# Substitutions in a Minibinder Modelled Against the Cms Protein Csm2

The target was the bacterial CRISPR system Cms protein Csm2.

Target sequence: MKDLKGPRPEKEKKVEGGVQQVDEDKLRRILGGDAKELNSYANELAKSYLNARKESEKLTTSQIRNVLDELQRMREFDEAALHLIRPKLAYAAGRHGGRVKDFQKLLDTTIKITNRENFKNFKNFVEAIVAYHRYYGGK

Starting minibinder sequence: QEEEEEEEEEEYYRRLRRLILEMIEEMDDPEDAKAILTQLWEEYPDDPEVRKIVMEAMRELRAKVQ

Co-folded model of the target and the binder:
Amino acid sequence: MKDLKGPRPEKEKKVEGGVQQVDEDKLRRILGGDAKELNSYANELAKSYLNARKESEKLTTSQIRNVLDELQRMREFDEAALHLIRPKLAYAAGRHGGRVKDFQKLLDTTIKITNRENFKNFKNFVEAIVAYHRYYGGK
Amino acid sequence: QEEEEEEEEEEYYRRLRRLILEMIEEMDDPEDAKAILTQLWEEYPDDPEVRKIVMEAMRELRAKVQ
Repeated sequence: MKDLKGPRPEKEKKVEGGVQQVDEDKLRRILGGDAKELNSYANELAKSYLNARKESEKLTTSQIRNVLDELQRMREFDEAALHLIRPKLAYAAGRHGGRVKDFQKLLDTTIKITNRENFKNFKNFVEAIVAYHRYYGGK
Repeated sequence: QEEEEEEEEEEYYRRLRRLILEMIEEMDDPEDAKAILTQLWEEYPDDPEVRKIVMEAMRELRAKVQ
């Protein structure tokens, strides 16, 4: 019950242009059904997406809700729609900058390992990010 | 069975094409649509059907700017 103070990632290796690094090992476990890591990582990510000096750089509710709405409209795994989200995310990141770039990298990395069998866990993961984002006062 | 897989593959590209064309119709700024299409091209370099769709969409976009 105490692994919350386990090894700290080396600040997520945020080395290039300010874009947050993504923990792919956690993503694989989350998509594999690890609910504990799903909630822990989603909590951490939501806080980071609200941590910016300018309000305009913070991830907004509308930006994250747009993605969740597309995912929730997929009652079943829809490969074409999911993979079109990748370039749409890149477009949004280029236009808005800020924490949208970090969110884009997270989702792009996650989509690349999403399949029919683990898609439900991907949706749950994004739902958790939305929930924590609202909890921390995201607008 | 191969019959079901062929239908799923055909439906995948049909749906992808439709989604892309709807996006182009809805976007006001052709440079934004161009950016999304460019990213799609880069993300699927080994898929010739995606490449055909992107080229078709770029033509539609160019004609719309006329």

Every gain, loss or lack of change reported here, like every structure, was estimated by computation and not measured in the laboratory.

## Round 1: p.Ile20Leu

The mutation p.Ile20Leu, in the binder's first helix, ranked far worse than the starting design, which therefore remained the working design. Ile20 had rested against the target's Leu84. With leucine there, the model settled on no reliable placement of the binder, so no new contacts could be read. Leucine is as large and as nonpolar as isoleucine, so neither property explains the drop.

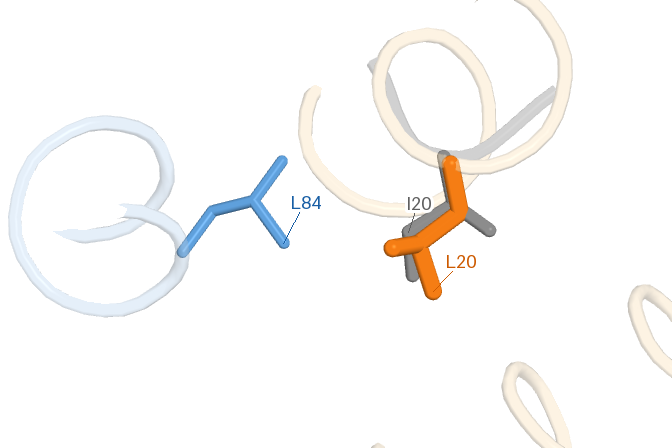
Close-up of p.Ile20Leu laid onto the earlier pose, with the old binder side chain in gray, the new one in orange and the target's Leu84 in blue. Dashes in these pictures mark polar contacts in a single prediction; the text goes by what most predictions agree on, which may be fewer bonds.

## Round 2: p.Ile36Lys

Placing lysine at position 36, in the binder's second helix, came out far behind in the prediction, and the mutation was not carried forward. Ile36 had lain against the target's Pro87 and Tyr91. The variant had no dependable predicted pose, so the fate of those contacts is unknown. A likely reason is that lysine brought a positive charge to a spot where isoleucine had offered a nonpolar surface.

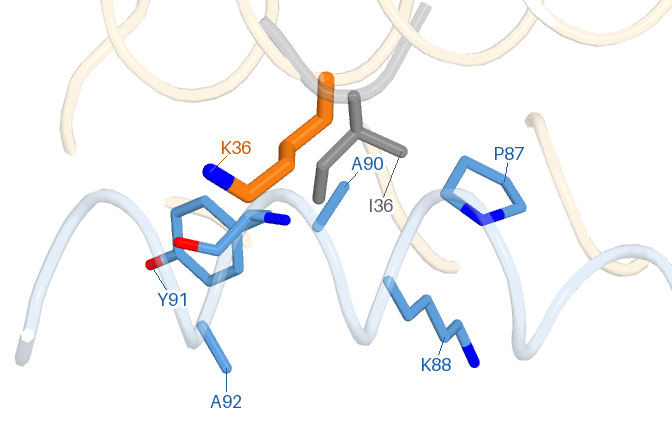
Close-up of p.Ile36Lys laid onto the earlier pose, with the target's Pro87, Lys88 and Tyr91 among the residues drawn.

## Round 3: p.Tyr12Phe/Leu19Phe/Ile20Glu

This triple mutation in the first helix ranked far lower than the working design, which stayed as it was. Before the change, the binder's Tyr12 touched the target's Glu79 and Ala80, Leu19 touched Ala80 and Ala81, and Ile20 touched Leu84. Afterwards the predicted arrangement was too uncertain to interpret. Glutamate's charge beside the nonpolar Leu84 may have contributed, but the three mutations were made together and their shares cannot be separated.

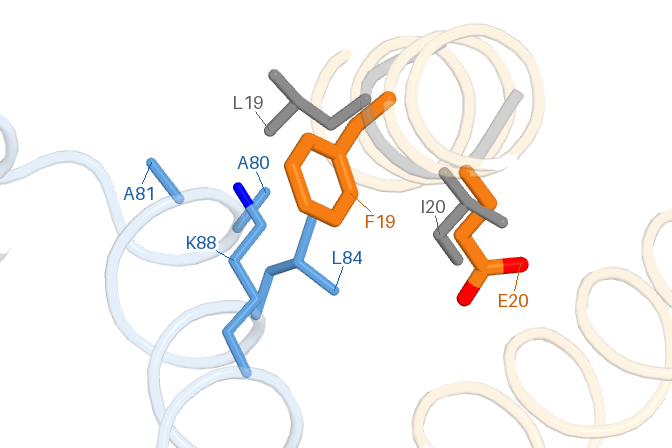
Close-up of p.Leu19Phe and p.Ile20Glu laid onto the earlier pose, with the target's Ala80, Ala81, Leu84 and Lys88 drawn.

## Round 4: p.Gln1His

The mutation p.Gln1His, at the binder's flexible N-terminus, ranked better than the working design and was carried forward. Neither the glutamine nor the histidine held a steady contact with the target. The contacts therefore give no explanation for the gain, and it would be unsafe to read it as a preference for histidine at the interface.

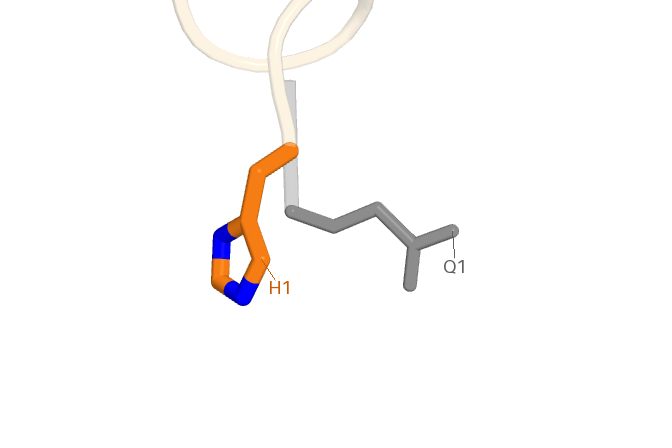
Close-up of p.Gln1His, with the old binder laid onto the new pose and no target residue close enough to be drawn.

## Round 5: p.Leu19Val

With valine at position 19 of the first helix, the design came out far behind in the prediction, and leucine was retained. Leu19 had sat against the target's Ala80 and Ala81. In the variant the whole binder adopted a different pose, in which Val19 met the target's Arg86 and Pro87 instead. Valine is smaller than leucine and may have filled the original site less well, though the contacts alone do not prove this.

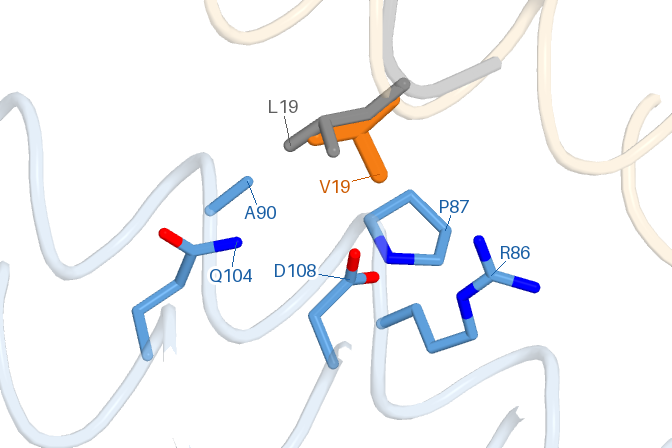
Close-up of p.Leu19Val, with the old binder laid onto the new pose and the target's Arg86, Pro87 and Ala90 among the residues drawn.

## Round 6: p.Leu19Met

Methionine at the same position also ranked far lower than the working design, which again went forward unchanged. The binder's contacts with Ala80 and Ala81 through residue 19 were replaced by contacts with the target's Arg86, Pro87 and Ala90, once more in a different overall pose. Methionine is nonpolar and close to leucine in size, so those traits do not account for the result.

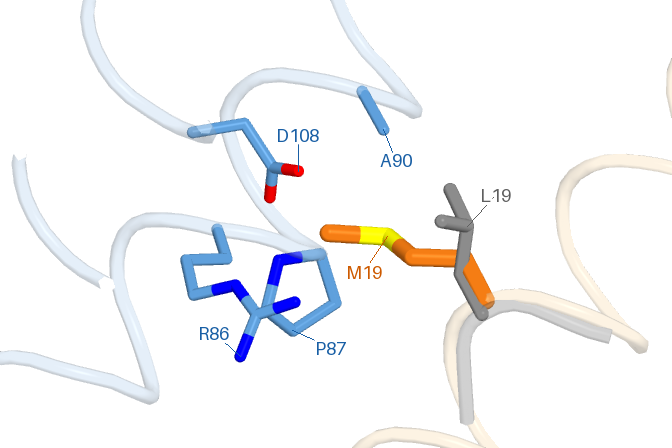
Close-up of p.Leu19Met, with the old binder laid onto the new pose and the target's Arg86, Pro87, Ala90 and Asp108 drawn.

## Round 7: p.Ala35Gly

The mutation p.Ala35Gly, in the second helix, ranked higher than the working design and became part of it. Ala35 had touched the target's Tyr91, and glycine, lacking a side chain, kept only a marginal contact there. Elsewhere, the binder's Leu16 now met Ala80 and its Gln39 met Tyr91. The smaller residue may have left room for a closer fit around Tyr91, which would outweigh the contact given up.

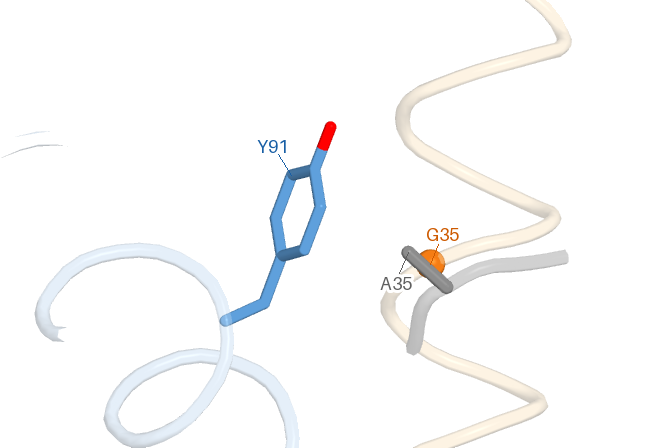
Close-up of p.Ala35Gly, with the target's Tyr91 drawn.

## Round 8: p.Leu16Pro/Leu19Phe/Ile20Leu

This combination in the first helix came out far behind in the prediction, leaving the working design in place. Leu16 had touched the target's Ala80, Leu19 had touched Ala80 and Ala81, and Ile20 had touched Leu84. The variant yielded no trustworthy pose from which to judge replacements. Proline tends to disrupt helices and could have disturbed this one, but the effects of the other two mutations are mixed in with it.

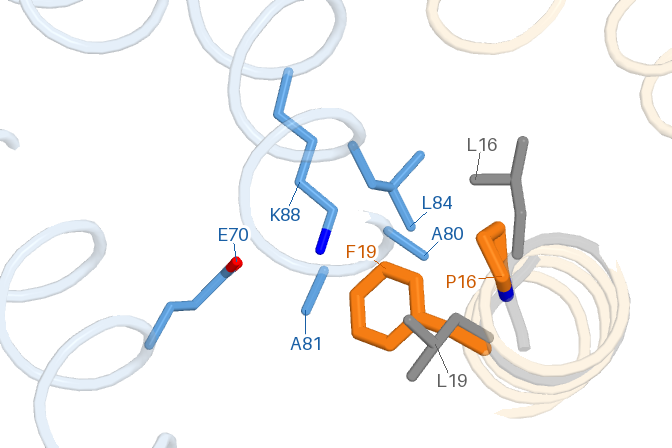
Close-up of p.Leu16Pro and p.Leu19Phe laid onto the earlier pose, with the target's Ala80, Ala81 and Leu84 among the residues drawn.

## Round 9: p.Leu40Ala

Shortening Leu40 to alanine, in the second helix, ranked far worse than the working design, and the mutation was set aside. Leu40 had rested on the target's Pro87. The model could not place the variant with confidence, so it is unclear what alanine would have touched. Loss of nonpolar bulk next to Pro87 is a plausible reason, although the result speaks only for alanine in this particular sequence.

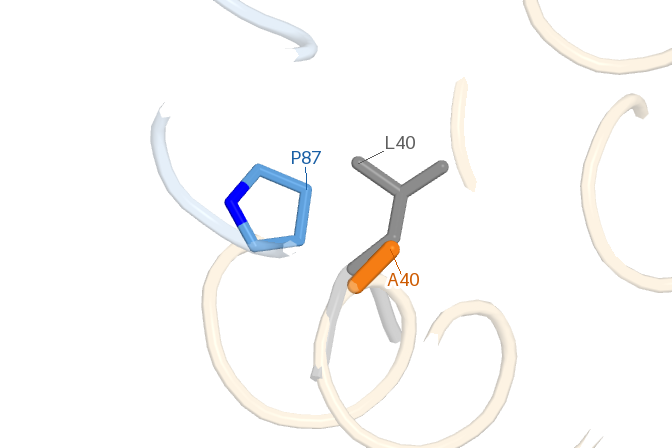
Close-up of p.Leu40Ala laid onto the earlier pose, with the target's Pro87 drawn.

## Round 10: p.Arg15Asn/Ile20Phe/Leu40Ile

These three mutations, two in the first helix and one in the second, together ranked far lower than the working design, which was kept. Arg15 had formed a salt bridge with the target's Asp78 and touched Ala80, while Ile20 met Leu84 and Leu40 met Pro87. No firm pose emerged for the variant. Asparagine carries no positive charge to pair with Asp78, which may have hurt, but no single mutation can be held responsible.

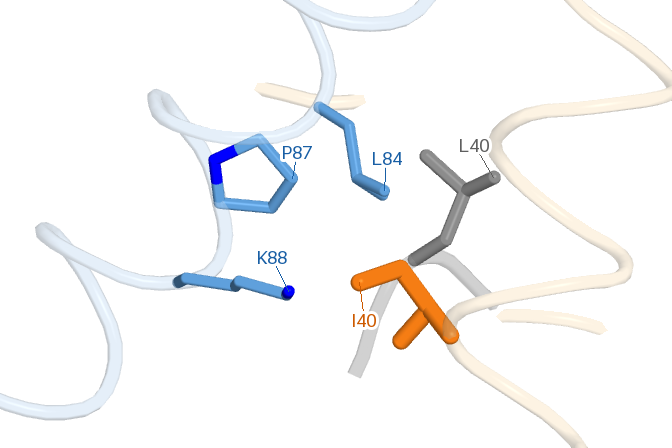
Close-up of p.Leu40Ile, with the target's Leu84, Pro87 and Lys88 drawn.

## Round 11: p.Gln39Ile/Leu40Ala/Glu43Met

This triple mutation in the second helix came out ahead in the prediction and was carried forward whole. Residue 39 kept its contacts with the target's Pro87, Ala90 and Tyr91, residue 40 still met Pro87, and residue 43 still met Arg86 and Pro87. Glu43 had also lain close to the target's Asp108, another negative charge, and uncharged methionine removed that clash, a probable benefit. In addition, the binder's Tyr12 reached His83, and Tyr44 touched His83 and hydrogen-bonded to its backbone. The gain belongs to the set: p.Leu40Ala had ranked far worse alone, and the other two were not tested singly.

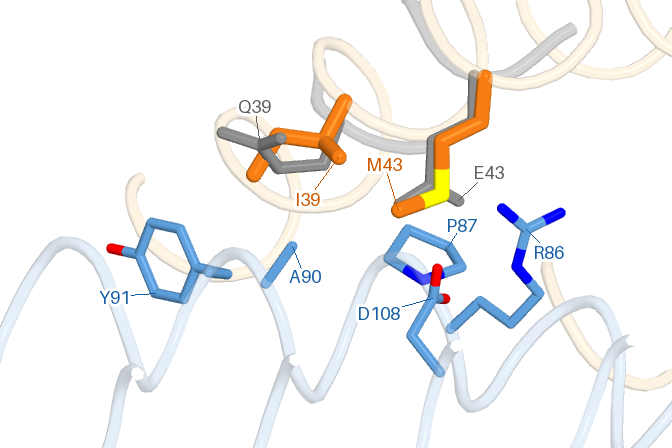
Close-up of p.Gln39Ile and p.Glu43Met, with the target's Arg86, Pro87, Ala90, Tyr91 and Asp108 drawn.

## Round 12: p.Leu16Phe

Phenylalanine at position 16, in the first helix, ranked level with the working design, so leucine was kept. Leu16 had touched only the target's Ala80, whereas Phe16 touched Ala80, His83 and Leu84. The larger aromatic ring probably accounts for the wider reach, yet the added contacts brought no predicted advantage.

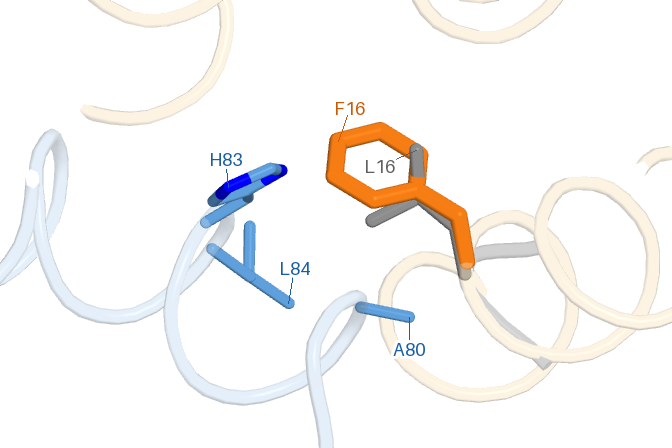
Close-up of p.Leu16Phe, with the target's Ala80, His83 and Leu84 drawn.

## Round 13: p.Leu16Ile/Met23Glu/Ile36Asp

This set, spread over the first two helices, ranked far worse than the working design and was not adopted. Ile16 held the target's Ala80 and added Leu84, which the binder's Leu19 also reached. Against that, Glu23 scarcely met Lys88, which Met23 had covered, and Asp36 retained Lys88 but lost Pro87 and Tyr91. The binder's Tyr12 also lost His83. Charged aspartate was probably a poor substitute for isoleucine beside Pro87 and Tyr91, though the mutations were not tested apart.

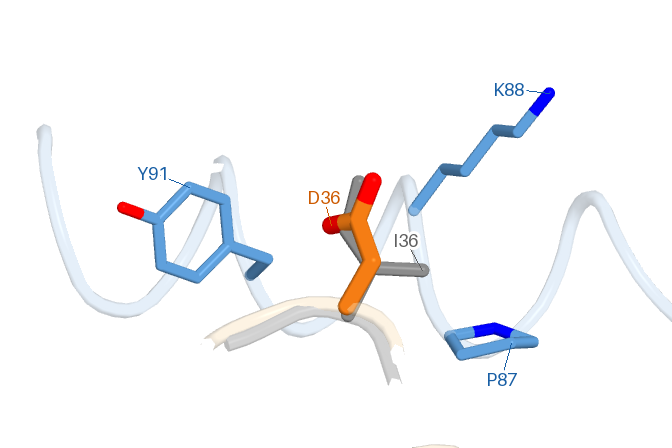
Close-up of p.Ile36Asp, with the target's Pro87, Lys88 and Tyr91 drawn.

## Round 14: p.Arg15Phe

Replacing Arg15 of the first helix with phenylalanine came out far behind in the prediction, and arginine stayed. Arg15 had made a salt bridge with the target's Asp78 and touched Ala80. Phe15 still touched Asp78 but not Ala80, and the binder's Tyr12 no longer met His83. The likeliest reason is the loss of a positive charge opposite the negative Asp78.

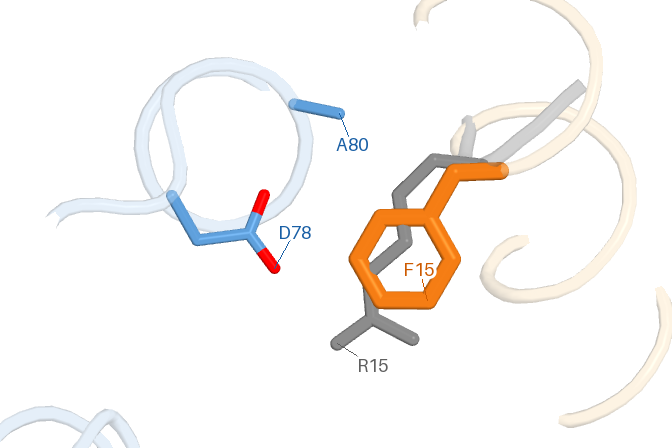
Close-up of p.Arg15Phe, with the target's Asp78 and Ala80 drawn.

## Round 15: p.Val50Ile

The mutation p.Val50Ile, in the third helix, was neutral in the prediction, and the working design was left as it stood. Neither side chain had a steady contact with the target. The two are also alike, both nonpolar and differing little in size, which is consistent with the absence of any clear effect.

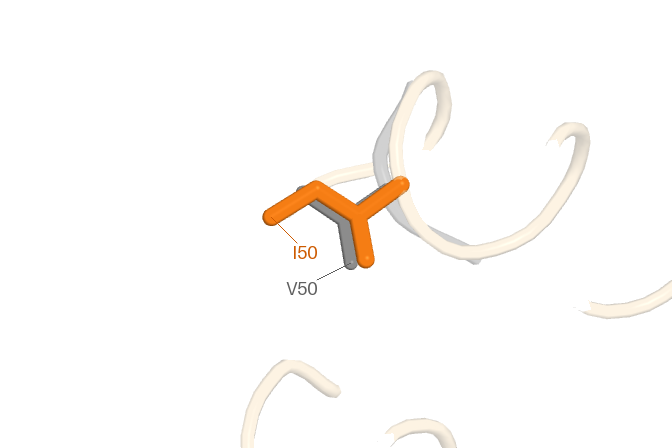
Close-up of p.Val50Ile, with no target residue close enough to be drawn.

## Round 16: p.Asp32Asn/Ile36Ser/Tyr44Lys

This combination ranked far lower than the working design, which was retained. In the second helix, Asp32 had formed a salt bridge with the target's Arg95 and a hydrogen bond with Tyr91, and Ile36 had met Pro87, Lys88 and Tyr91. In the loop that follows, Tyr44 had touched His83 and hydrogen-bonded to its backbone and to Arg86. The variant's pose was too doubtful to show what replaced these. Asparagine lacks the charge that paired with Arg95, one possible cause among three inseparable mutations.

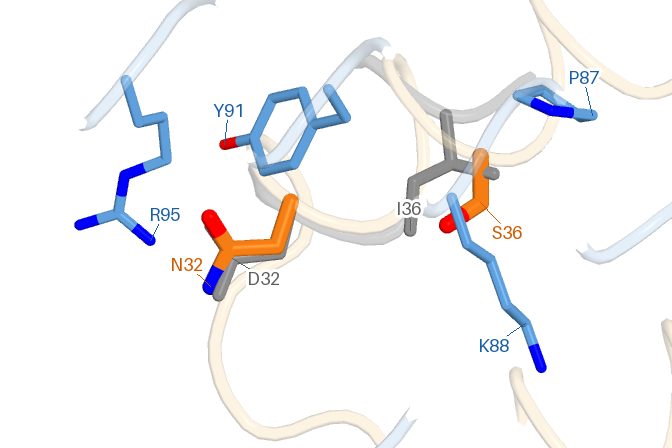
Close-up of p.Asp32Asn and p.Ile36Ser laid onto the earlier pose, with the target's Pro87, Lys88, Tyr91 and Arg95 drawn.

## Round 17: p.Arg15Leu/Met23Ser/Ile39Val

These mutations together ranked worse than the working design, a plain loss but not a large one, and none was kept. Leu15 lost the salt bridge with the target's Asp78 and nearly all contact with Ala80. Ser23 exchanged Met23's nonpolar contact with Lys88 for a hydrogen bond, and Val39 kept Pro87 and Tyr91 but lost Ala90. The missing charge at position 15 may have weighed most, but the combination does not isolate it.

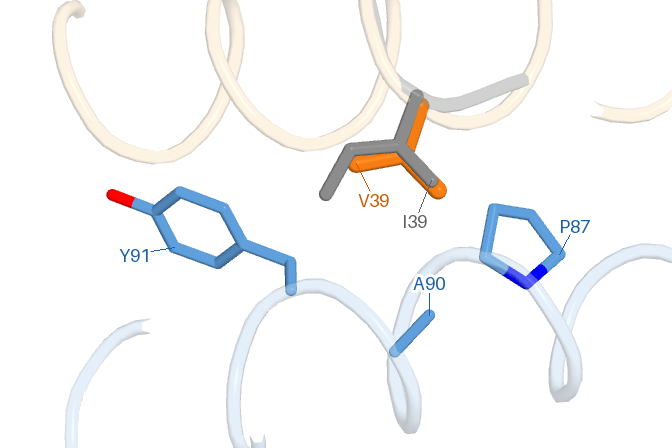
Close-up of p.Ile39Val, with the old binder laid onto the new pose and the target's Pro87, Ala90 and Tyr91 drawn.

## Round 18: p.Glu10Gln

The mutation p.Glu10Gln, near the start of the first helix, made no appreciable difference to the ranking, and glutamate was kept. Neither residue had a steady contact with the target. Removing this negative charge therefore altered no direct interaction, in keeping with the flat result.

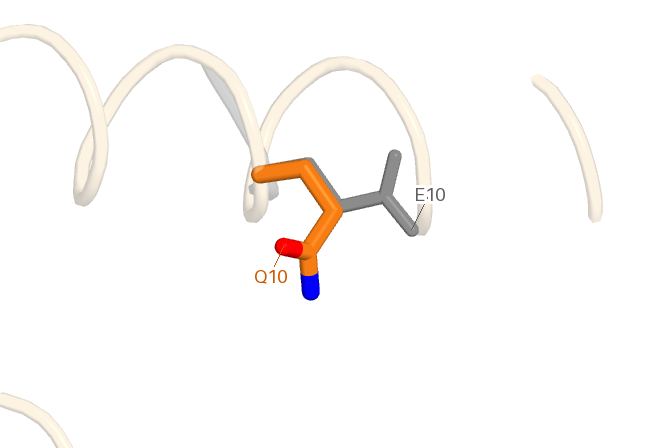
Close-up of p.Glu10Gln, with no target residue close enough to be drawn.

## Round 19: p.Asp32Leu/Met43Asp/Tyr44Thr

This set came out far behind in the prediction, and the working design was again left unchanged. Asp32 had paired with the target's Arg95 and hydrogen-bonded to Tyr91, Met43 had met Arg86 and Pro87, and Tyr44 had engaged His83 and Arg86. No convincing pose was found for the variant. Aspartate at position 43 may have restored an unfavorable negative charge near the target's Asp108, but the other two mutations could equally have mattered.

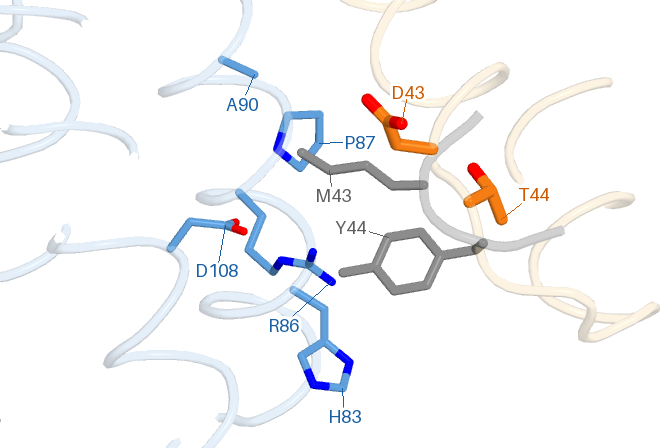
Close-up of p.Met43Asp and p.Tyr44Thr laid onto the earlier pose, with the target's His83, Arg86, Pro87 and Asp108 among the residues drawn.

## The resulting design

The best design overall was the working design left after round 11, carrying p.Gln1His, p.Ala35Gly, p.Gln39Ile, p.Leu40Ala and p.Glu43Met. It ranked far better than the starting design in the prediction, and its modelled interface was a confident one.

Final binder sequence: HEEEEEEEEEEYYRRLRRLILEMIEEMDDPEDAKGILTIAWEMYPDDPEVRKIVMEAMRELRAKVQ

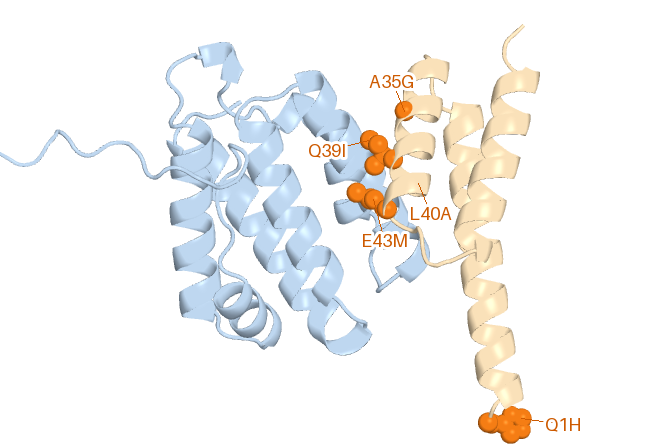
The whole final complex, with the target in pale blue, the binder in pale orange and the side chains that differ from the start shown as orange spheres.

## What this target wants from a binder

The predictions favored a binder whose first two helices, and the loop after them, carried the interface. On the first helix, position 15 called for a positive charge opposite the target's Asp78: phenylalanine alone ranked far lower, and asparagine and leucine appeared only in losing sets. Positions 19 and 20 were exacting. Leucine was favored at 19, beside Ala80 and Ala81, and isoleucine at 20, beside Leu84; even closely similar nonpolar residues ranked far worse there on their own. Position 16 was more forgiving, since phenylalanine matched leucine, but proline is best avoided within the helix. Met23 suited Lys88 in the final model, while glutamate and serine there were tried only within losing sets.

On the second helix, position 36 favored a nonpolar side chain against Pro87 and Tyr91. Lysine alone ranked far worse, and aspartate and serine were part of losing sets. Asp32, paired with Arg95, is worth keeping, although its replacements were never tested alone. Isoleucine at 39 and methionine at 43 belonged to a winning set, which supports nonpolar side chains facing Pro87 and argues for keeping negative charge away from Asp108. Position 40 depended on its surroundings: alanine failed alone yet succeeded with those two partners. Glycine at 35 was favored beside Tyr91. In the loop, Tyr44 engaged His83 and Arg86, and both sets that replaced it lost, which is suggestive but not conclusive.

Away from the target, the changes at positions 10 and 50 were neutral, while histidine at position 1 helped for reasons the contacts do not reveal. The broader lesson is that more contacts did not guarantee a better ranking. The predictions favored matched charges at the edges, closely fitted nonpolar side chains between them, and testing combined mutations singly before crediting any one of them.